# Antibody Fv design against an Acinetobacter type IV pilin

Target, a type IV pilin protein from an unclassified Acinetobacter: MKKSQLRAAQNDLVALSLVFENYYQRNLSYPNVDYADTNALIASTAFPQWSPSKKEIFEFSSAKVNAGKGYELLATAKSSSNLNGCILKITNTNTRTATTSCEGKTSW

Starting Fv, numbered sequentially along each chain: VH: QVQLQQSGPGLVKPSQTLSLTCGISGDSITANYVYWNWLRQSPSRGLEWLGRTYYSGSWSNDYAVSMKSRITINPDTSRNQFSLQLNSVTPEDTAVYYCARQGVIDPIDGKIALDVWGRGTLVTVSS VL: QSVLTQPPSASGTPGQRVTISCSGSSSDPRYADLNWYQQVPGKPPKLLIYYDDKRASGVSDRFSGSKSGTSASLAISGLQSEDEADYYCEAYELYLIRLVFGGGTKLTVL

Structure prediction before any mutation:
């Protein structure tokens, strides 16, 4: 159960990173705004094709880096989940980190 | 125009359960891209976020870590309302409780904020 | 405990410009959006500024927001008596799923 939830969130983050790369191709910048949570990301007209596979386990967010020259994307496990404290991250340089609550892994 | 109507008892005894309800008019509790929040405000703690519920194919909740052992937020789609239950209350739970809608402010950038608030319900926890 | 620090009070006279600061902890400044709320006595908070510097619908252009690093400001120009209220900053904490509020600033119009 935990491994499949982690893989789903990792796949959702990779899919989101590709949507951010597509945004860059169109705009010559990544979004120069933060997207605080999953609804912010889904509601944005900038990313019409992305949605997470399961919202009840992970909350998704993005942070701008260097005024739109980079990004960090996060999948944060909800406090009610059995993965509480798990944060998965991917960056525009394809750095992929995890907190120890993601079953003891520090990268993915 | 979205409005939130709060109801519930204003006095609760220590160790009991605080229970409040927030009715929604002008929007659906299953509205896309909307979170339904509970917050509270007291002189000693200021404004404090407690948790939220939302629908996206299924119901999900987010609770403040400090509250997660005691709090439950339940949606009721048939009545278009959501509730707060806070177990094992103490006098430190005395506060004005607010429900609030967290909705999309700017759909181009997907900006979301607490844009509609209930009037508040003073709940006193006292013997 | 608040991780966002505001001065407890501020004051000005009608027509003046007043600023209210909101600063985060130096140890953990990972906040996505910074919003500002006005709370008139006896009423619930009302959204003024979202995403650092964007005005909510119907909010006067006398209100403006800015953010630099871990510090943010709400500015009120052309101060009016109806601006007397409590003002709260709020941020979403990216590494935790929670909203965090400043302690609030009571603005008095002299």
């Amino acid at each position: 159960m935990k491994k499949s939830q982690l893989r789903a969130a990792q796949n959702d983050l990779v899919a989101l990173s590709l949507v951010f790369e597509n945004y860059y191709q169109r705009n010559l910048s990544y979004p120069n705004v933060d997207y605080a949570d999953t609804n912010a990301l889904i509601a944005s007209t900038a990313f019409p094709q992305w949605s997470p596979s399961k919202k009840e386990i992970f909350e998704f967010s993005s942070a701008k880096v260097n005024a739109g020259k980079g990004y960090e994307l996060l999948a944060t496990a909800k406090s009610s989940s059995n993965l509480n404290g798990c944060i998965l991250k991917i960056t525009n340089t394809n750095t992929r980190t995890a907190t120890t609550s993601c079953e003891g892994k520090t990268s993915w | 125009q979205v409005q939130l109507q709060q109801s519930g008892p204003g006095l609760v005894k220590p160790s009991q359960t605080l229970s409040l309800t927030c009715g929604i008019s002008g929007d659906s509790i299953t509205a896309n891209y909307v979170y339904w929040n509970w917050l509270r405000q007291s002189p000693s703690r200021g404004l404090e976020w407690l948790g939220r519920t939302y629908y996206s194919g299924s119901w999900s909740n987010d609770y403040a870590v400090s509250m997660k052992s005691r709090i439950t937020i339940n949606p009721d789609t048939s009545r278009n309302q959501f509730s707060l239950q806070l177990n094992s209350v103490t006098p430190e739970d005395t506060a004005v409780y607010y429900c609030a809608r967290q909705g999309v402010i700017d759909p181009i950038d997907g900006k979301i904020a607490l844009d509609v608030w209930g009037r508040g319900t003073l709940v006193t926890v006292s013997s | 405990q608040s991780v966002l620090t505001q001065p407890p009070s501020a004051s000005g006279t009608p027509g003046q410009r007043v600023t209210i600061s909101c600063s985060g902890s130096s140890s953990d400044p990972r906040y996505a959006d910074l919003n500002w709320y006005q709370q008139v006595p006896g009423k619930p908070p009302k959204l003024l500024i979202y995403y650092d510097d964007k005005r909510a619908s119907g909010v006067s252009d006398r209100f403006s927001g800015s953010k630099s690093g871990t510090s943010a400001s709400l500015a009120i120009s052309g101060l009016q008596s109806e601006d007397e209220a409590d003002y709260y900053c709020e941020a979403y904490e990216l590494y935790l799923i929670r909203l965090v509020f400043g302690g609030g600033t009571k603005l008095t119009v002299l």

All structures and binding changes here are computed predictions, unconfirmed by measurement.

## Heavy- and light-chain loops around target Asp37 and Asn39

The first variant changes heavy-chain Val34 to Ala and Ile108 to Phe. Val34 grazes target Asn39, and the Ile108 backbone hydrogen-bonds to target Ser44. The pair is predicted to be strongly affinity-reducing. No reliable binding pose emerges, so contacts cannot explain the loss. The starting Fv remains the template, the best design so far on which each variant is built.

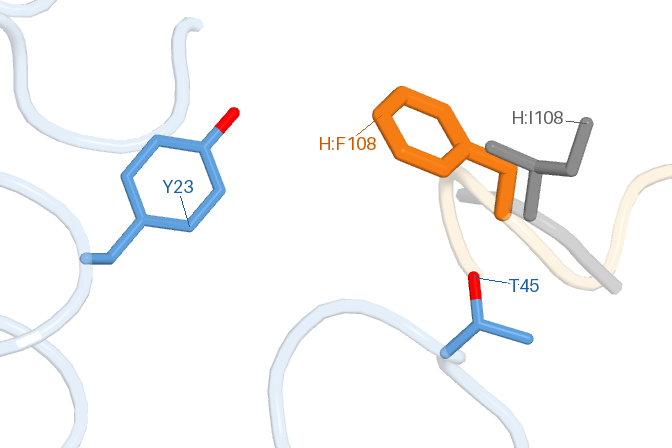
Heavy-chain Ile108 to Phe near target Tyr23 and Thr45, with the old side chain gray, the new one orange and target residues blue. Only one of the repeated predictions is pictured each time, with dashes for its possible hydrogen bonds; the text counts only contacts that most of the models share.

Next come heavy-chain Val34 to His and Tyr35 to Leu, with light-chain Ala32 to Asn and Ile97 to Gln. Tyr35, next to Val34, hydrogen-bonds to target Asp37, Glu59 and the Asn39 backbone. Ala32 rests on target Asp34 and Ala36, and Ile97 on target Glu59, Thr76 and Lys78. If these are applied, binding is predicted to go down sharply. The complex cannot be modelled confidently. Leucine's inability to form side-chain hydrogen bonds may contribute.

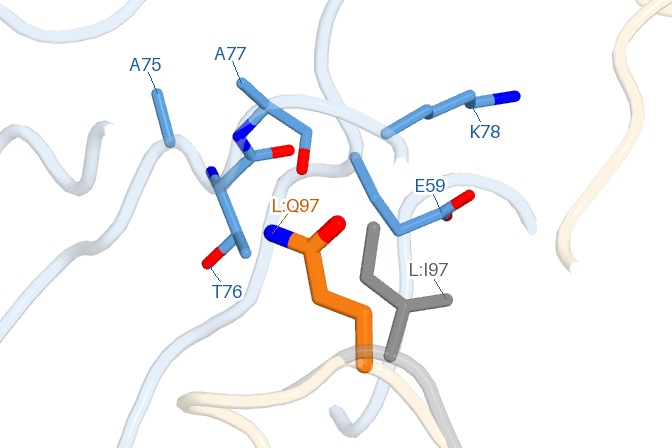
Light-chain Ile97 to Gln, laid onto the template's pose, near target Glu59, Thr76 and Lys78.

Heavy-chain Arg52 to Leu is combined with light-chain Tyr31 to Asn, Tyr51 to Phe and Tyr95 to Trp. Arg52 forms salt bridges with target Asp37 and Glu59. Tyr31 brushes target Asp34, Tyr51 meets target Val33, and Tyr95 covers target Leu74 and Ile87. Against this variant, the template has a large predicted advantage. No dependable pose results, but removing a positive charge from between acidic residues is a plausible cost.

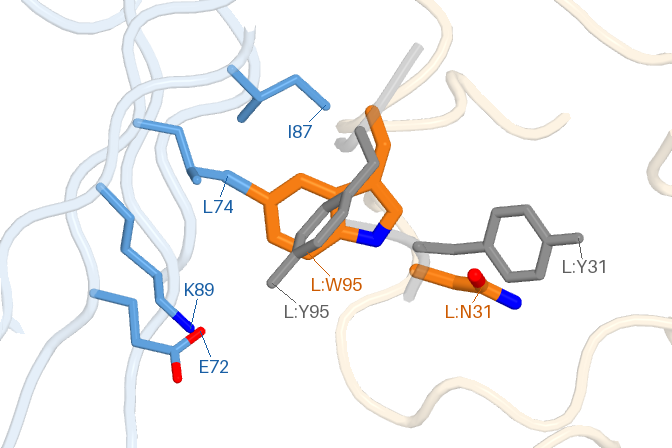
Light-chain Tyr95 to Trp and Tyr31 to Asn, with target Glu72, Leu74, Ile87 and Lys89.

Another variant takes heavy-chain Tyr35 to His and Gly57 to Asp, and light-chain Leu34 to Ile and Tyr92 to Phe. Tyr35 bonds to target Asp37, Asn39 and Glu59, Tyr92 lies against target Ala36, and the others have no lasting contact. If these replacements are made, the Fv is expected to bind better, and this becomes the template.

His35 touches and hydrogen-bonds to target Asn39, while Phe92 keeps the Ala36 contact. Light-chain Asp33 gains hydrogen bonds with target Asp34 and a salt bridge to target Lys64. Heavy-chain Tyr63 and Lys111 lose their bonds to target Ser79 and Asp34, respectively. The smaller rings may let the light chain settle closer, though no single replacement can be credited.

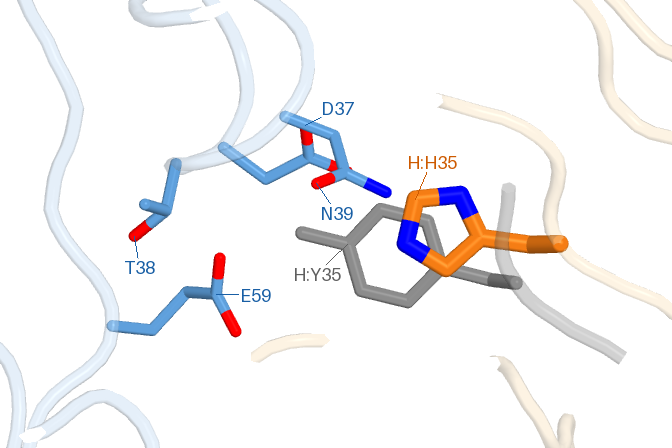
Heavy-chain Tyr35 to His beside target Asp37, Thr38, Asn39 and Glu59.

## The target's Val33 loop and adjoining helix

Heavy-chain Lys111 to Phe and light-chain Asp53 to Asn alter residues with no persistent target contact in this template. Once both are in the sequence, predicted affinity is higher, and they are carried forward. Neither new residue engages the target steadily, but light-chain Asp52 gains a salt bridge to target Lys64. The benefit may be indirect, perhaps through repositioning of that light-chain loop.

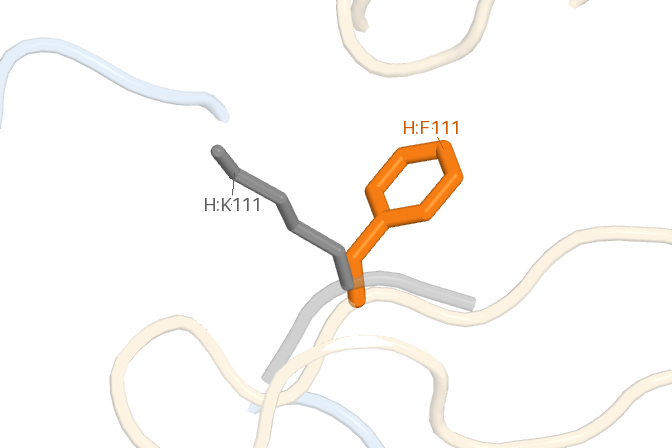
Heavy-chain Lys111 to Phe, with no target residue near enough to draw.

Heavy-chain Tyr33 to Arg is paired with light-chain Tyr51 to Asp. Tyr33 lies across Asn39, Ile42 and Ala43 of the target helix, while Tyr51 touches target Val33 and bonds to the target Asp34 backbone. Should these be adopted, the target is expected to be held far more weakly. The pose is uncertain, but charged side chains probably substitute poorly for rings on these partly nonpolar surfaces.

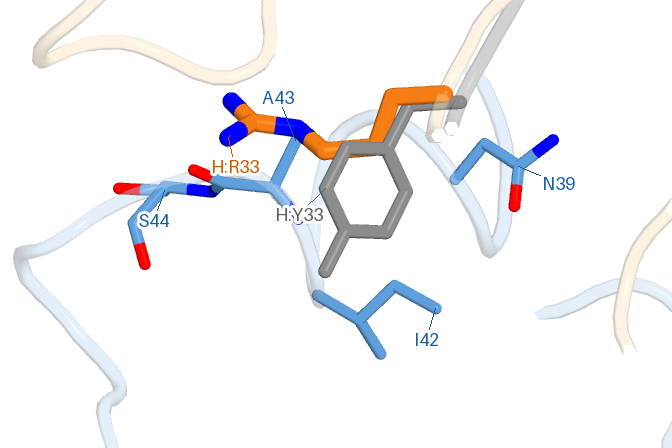
Heavy-chain Tyr33 to Arg, laid onto the template's pose, near target Asn39, Ile42, Ala43 and Ser44.

Heavy-chain Asp109 to Asn and Gly110 to Tyr both fall in CDR-H3. Asp109 skims target Tyr35 and Ser44, and Gly110 skims target Ala40, Ala43 and Ser44. The prediction classes this variant as strongly affinity-reducing. It has no trustworthy pose. A ring may not fit where glycine approaches the helix, or the loop may need glycine's flexibility.

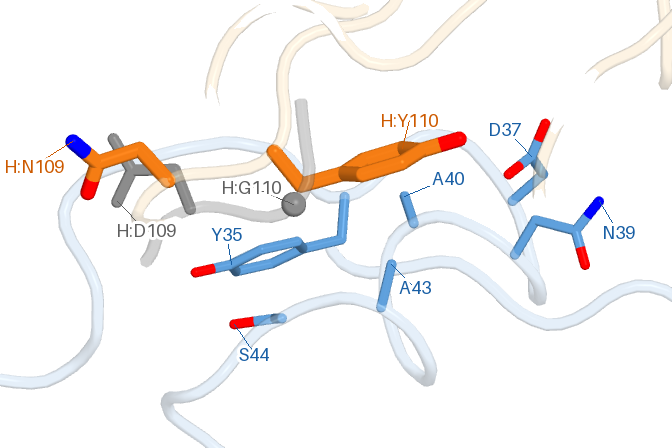
Heavy-chain Gly110 to Tyr and Asp109 to Asn near target Tyr35, Ala40, Ala43 and Ser44.

Heavy-chain Ser56 to Glu, Gly110 to Trp and Ile112 to Thr come with light-chain Tyr95 to Val. Ser56 lightly touches target Asn39 and Lys55, and Gly110 borders the helix. Ile112 sits on target Asn39 and Ala40, and Tyr95 on target Leu74 and Ile87. If this set is applied, computed binding goes down steeply. No clear pose is found. Added bulk at Gly110 is again a suspect, as is lost packing at Ile112 and Tyr95.

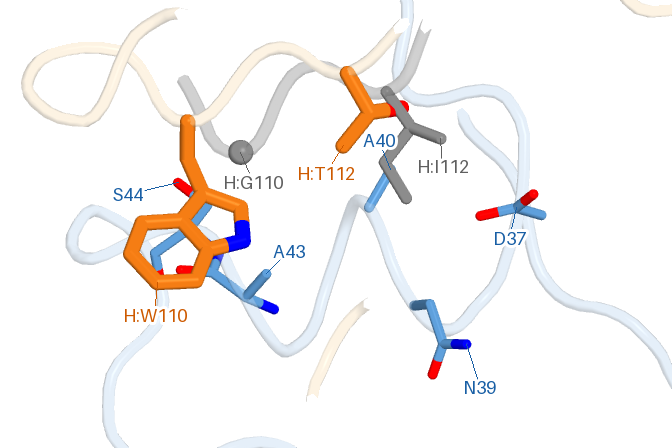
Heavy-chain Gly110 to Trp and Ile112 to Thr, laid onto the template's pose, near target Asn39, Ala40, Ala43 and Ser44.

## Contacts around target Ala36

The next variant has heavy-chain His35 to Tyr and Asp109 to Asn, with light-chain Phe92 to Lys and Leu96 to Pro. His35 bonds to target Asn39, Asp109 grazes target Tyr35 and Ser44, Phe92 meets target Ala36, and Leu96 has no regular partner. The predicted comparison favors the template by a wide margin. The pose is unresolved. Burying lysine or bending CDR-L3 with proline could be costly, whereas the starting Fv already accommodates heavy-chain Tyr35.

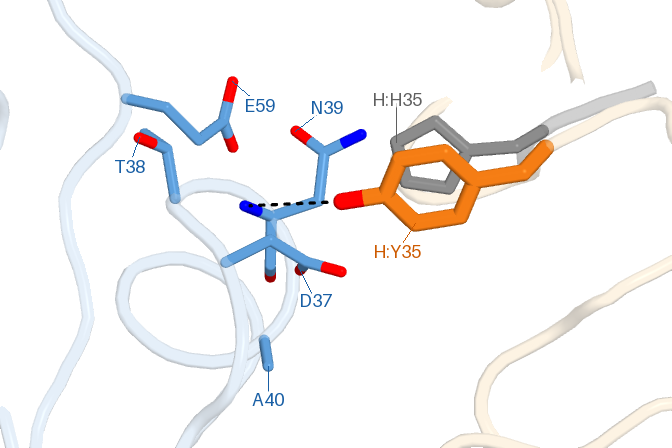
Heavy-chain His35 to Tyr near target Asp37, Asn39 and Glu59.

Heavy-chain Asp109 to Tyr accompanies light-chain Ala32 to His. Asp109 just reaches target Tyr35 and Ser44, and Ala32 rests on target Ala36. If both are made, the Fv is predicted to bind much worse. Tyr109 now lies on target Val33 and His32 on target Asp34 and Ala63, but light-chain Asp52 loses its bridge to target Lys64. The larger side chains may make their contacts at the expense of a better arrangement.

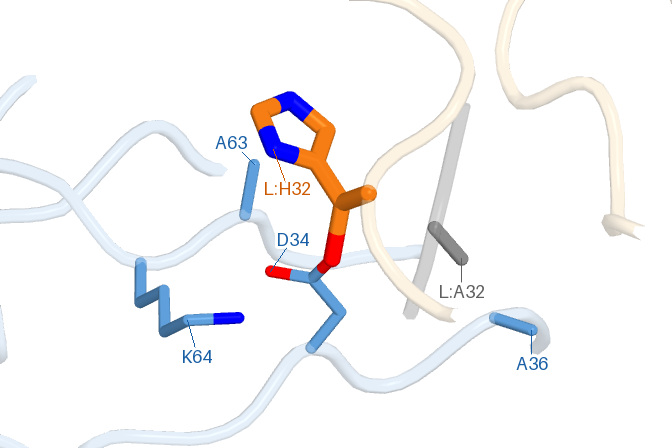
Light-chain Ala32 to His among target Asp34, Ala36, Ala63 and Lys64.

Heavy-chain Ile112 to Thr joins light-chain Ala32 to Ser, Tyr51 to Arg and Ile97 to Val. Ile112 contacts target Asn39 and Ala40, Ala32 and Tyr51 face the target loop from Val33 to Ala36, and Ile97 contacts target Glu59, Thr76 and Lys78. Once these are in place, modelled affinity is much lower. Thr112 loses its hold, Ser32 only brushes the loop, and Arg51 keeps just Val33. Val97 no longer reaches Lys78, which also loses its salt bridge with heavy-chain Asp62. Thinner packing at several sites probably adds up.

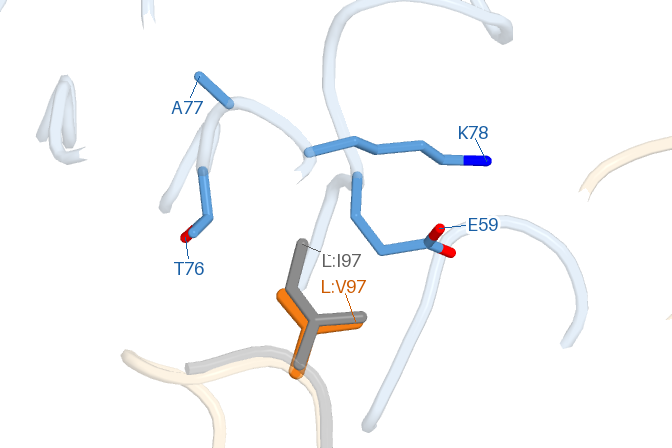
Light-chain Ile97 to Val near target Glu59, Thr76, Ala77 and Lys78.

## The target helix and the Thr45 loop

Heavy-chain Pro107 to Tyr and Ala113 to Val come next. Pro107 shares a backbone hydrogen bond with target Thr45, and Ala113 has no sustained contact. Should the pair be adopted, the target is predicted to be held more tightly, so this becomes the template. Tyr107 keeps the backbone bond, Val113 has no steady partner, and light-chain Ala32 leaves target Ala36. These contacts do not explain the gain, which might reflect a better CDR-H3 shape.

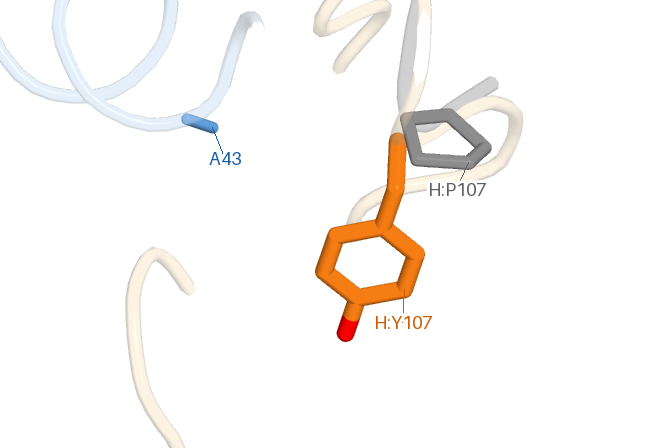
Heavy-chain Pro107 to Tyr near target Ala43.

Heavy-chain Tyr33 to Asn is tried with light-chain Asp33 to Gln. Tyr33 spans target Asn39, Ile42 and Ala43. Asp33 bridges to target Lys64 and, despite their like charges, touches and hydrogen-bonds with target Asp34. The variant is computed to be strongly affinity-reducing. Asn33 touches Ala43 and bonds to Asn39 through its backbone, while Gln33 merely grazes target Ala36. Heavy-chain Val104 gains contact with Ala43, but heavy-chain His35 and Ile108 lose their bonds to target Asn39 and Thr45, respectively. Reduced helix coverage and the missing salt bridge may both matter.

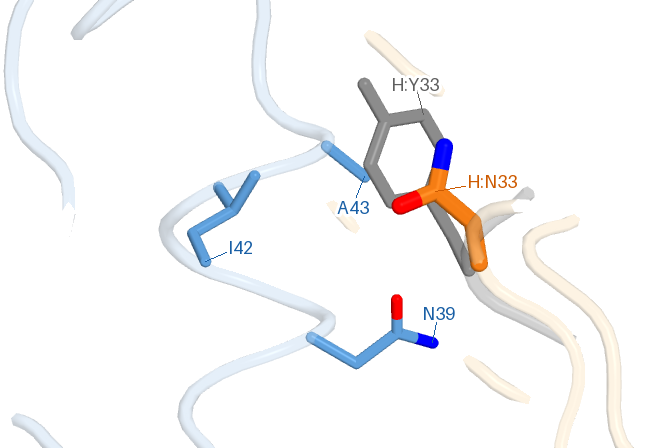
Heavy-chain Tyr33 to Asn beside target Asn39, Ile42 and Ala43.

## The target's strands and nearby lysines

Heavy-chain Ser56 to Tyr and light-chain Asp52 to Ser each alter a lysine's partner: Ser56 hydrogen-bonds to target Lys55, and Asp52 pairs with target Lys64. If they are applied, binding is expected to fall markedly. Tyr56 spreads over target Ile42, Pro52 and Lys55, but Ser52 makes no stable contact. Light-chain Asp33 and Leu94 also lose packing against target Asp34 and Leu74, respectively. The added heavy-chain contact apparently cannot offset a loosened light chain.

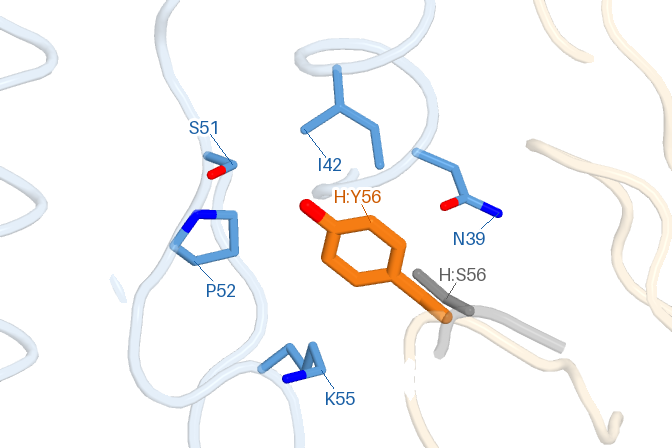
Heavy-chain Ser56 to Tyr near target Ile42, Pro52 and Lys55.

Light-chain Phe92 to Tyr and Tyr95 to Trp change the rings that face target Ala36 and the target's Leu74 and Ile87 patch, respectively. In predicted binding, the advantage goes heavily to the template. No convincing pose is obtained. Since the starting Fv accommodates Tyr92, the bulkier tryptophan is the likelier cause, although it is never tested alone.

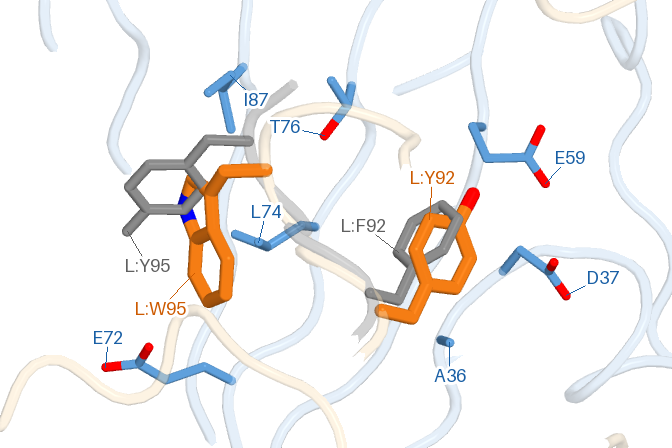
Light-chain Tyr95 to Trp and Phe92 to Tyr near target Ala36, Leu74 and Ile87.

Heavy-chain Tyr33 to His and Asp109 to Glu are combined with light-chain Tyr51 to Trp and Ile97 to Gln. Tyr33 covers the helix, and the Asp109 backbone now bonds to target Tyr35. Tyr51 meets target Val33, and Ile97 meets target Glu59, Thr76 and Lys78. If these are made, the Fv is expected to bind far worse. Without a reliable pose the cause stays open, though more polar side chains in place of Tyr33 and Ile97 may weaken packing.

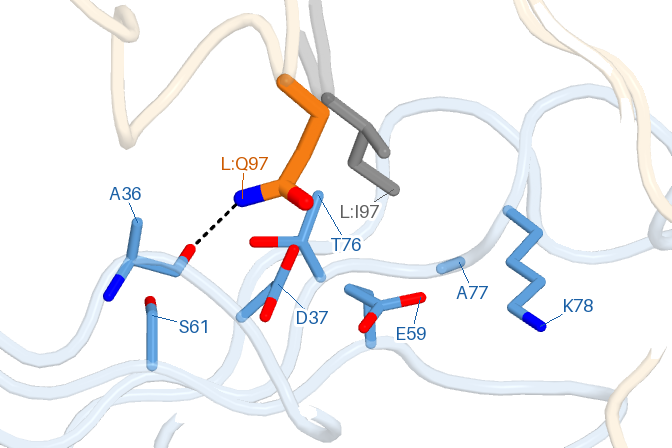
Light-chain Ile97 to Gln near target Glu59, Ser61, Thr76 and Lys78.

Heavy-chain Tyr54 to Asp is paired with heavy-chain Tyr107 to His. Tyr54 hydrogen-bonds to target Lys78, and Tyr107 bonds backbone to backbone with target Thr45. Once both are in the sequence, predicted affinity is about unchanged, and the template stays. Asp54 bridges target Lys55 and Lys78, while His107 keeps Thr45 and adds a bond to the target Ala43 backbone.

However, heavy-chain Asp57 loses a salt bridge to Lys55 and sits near the like-charged target Glu56. Heavy-chain Ser56 shifts its hydrogen bond from Lys55 to Glu56, and heavy-chain His35 loses packing against target Asn39. Gains and losses appear to cancel.

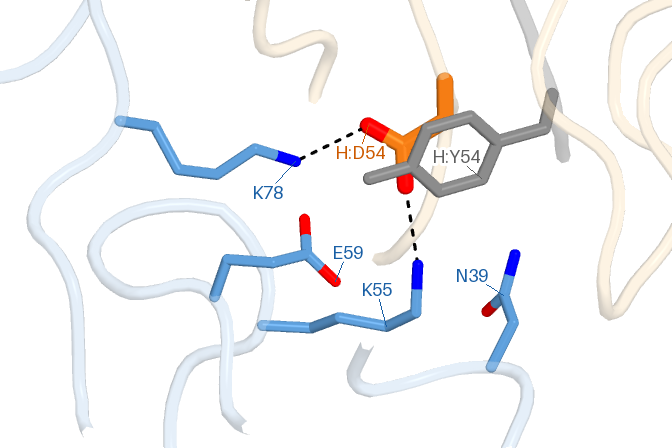
Heavy-chain Tyr54 to Asp near target Asn39, Lys55, Glu59 and Lys78.

## The whole interface

The best design carries heavy-chain Tyr35 to His, Gly57 to Asp, Pro107 to Tyr, Lys111 to Phe and Ala113 to Val, with light-chain Leu34 to Ile, Asp53 to Asn and Tyr92 to Phe. It is predicted to bind far better than the starting Fv, with a confidently modelled interface.

Final Fv: VH: QVQLQQSGPGLVKPSQTLSLTCGISGDSITANYVHWNWLRQSPSRGLEWLGRTYYSDSWSNDYAVSMKSRITINPDTSRNQFSLQLNSVTPEDTAVYYCARQGVIDYIDGFIVLDVWGRGTLVTVSS VL: QSVLTQPPSASGTPGQRVTISCSGSSSDPRYADINWYQQVPGKPPKLLIYYDNKRASGVSDRFSGSKSGTSASLAISGLQSEDEADYYCEAFELYLIRLVFGGGTKLTVL

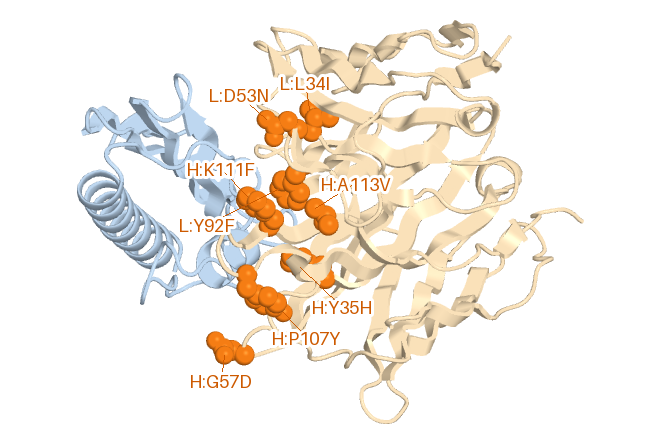
The final complex, with the target pale blue, the binder pale orange and side chains that differ from the start as orange spheres.

Replacements always come in groups, so preferences at single positions are inferences. At the target helix, the predictions favor a broad ring at heavy-chain Tyr33, a compact hydrogen-bonding ring at His35 and a branched hydrophobe at Ile112. Heavy-chain residues 107 to 109 hold target Tyr35, Ser44 and Thr45 through their backbone, so loop shape probably matters there.

Nonpolar patches favor well-fitted hydrophobic side chains: heavy-chain Phe111 and light-chain Tyr51 on target Val33, light-chain Phe92 and Leu94 on target Ala36, light-chain Tyr95 on target Leu74 and Ile87, and light-chain Ile97 beside target Thr76. Charged sites favor opposite charges: heavy-chain Arg52 for target Asp37 and Glu59, heavy-chain Asp57 and Asp62 for target Lys55 and Lys78, light-chain Arg30 for target Glu72, and light-chain Asp33 and Asp52 for target Lys64.

The predictions argue against bulk at heavy-chain Gly110 or light-chain Ala32, replacing heavy-chain Asp109, resizing light-chain Tyr95, putting charges in place of the packing rings, and giving up the salt bridges to target Lys64.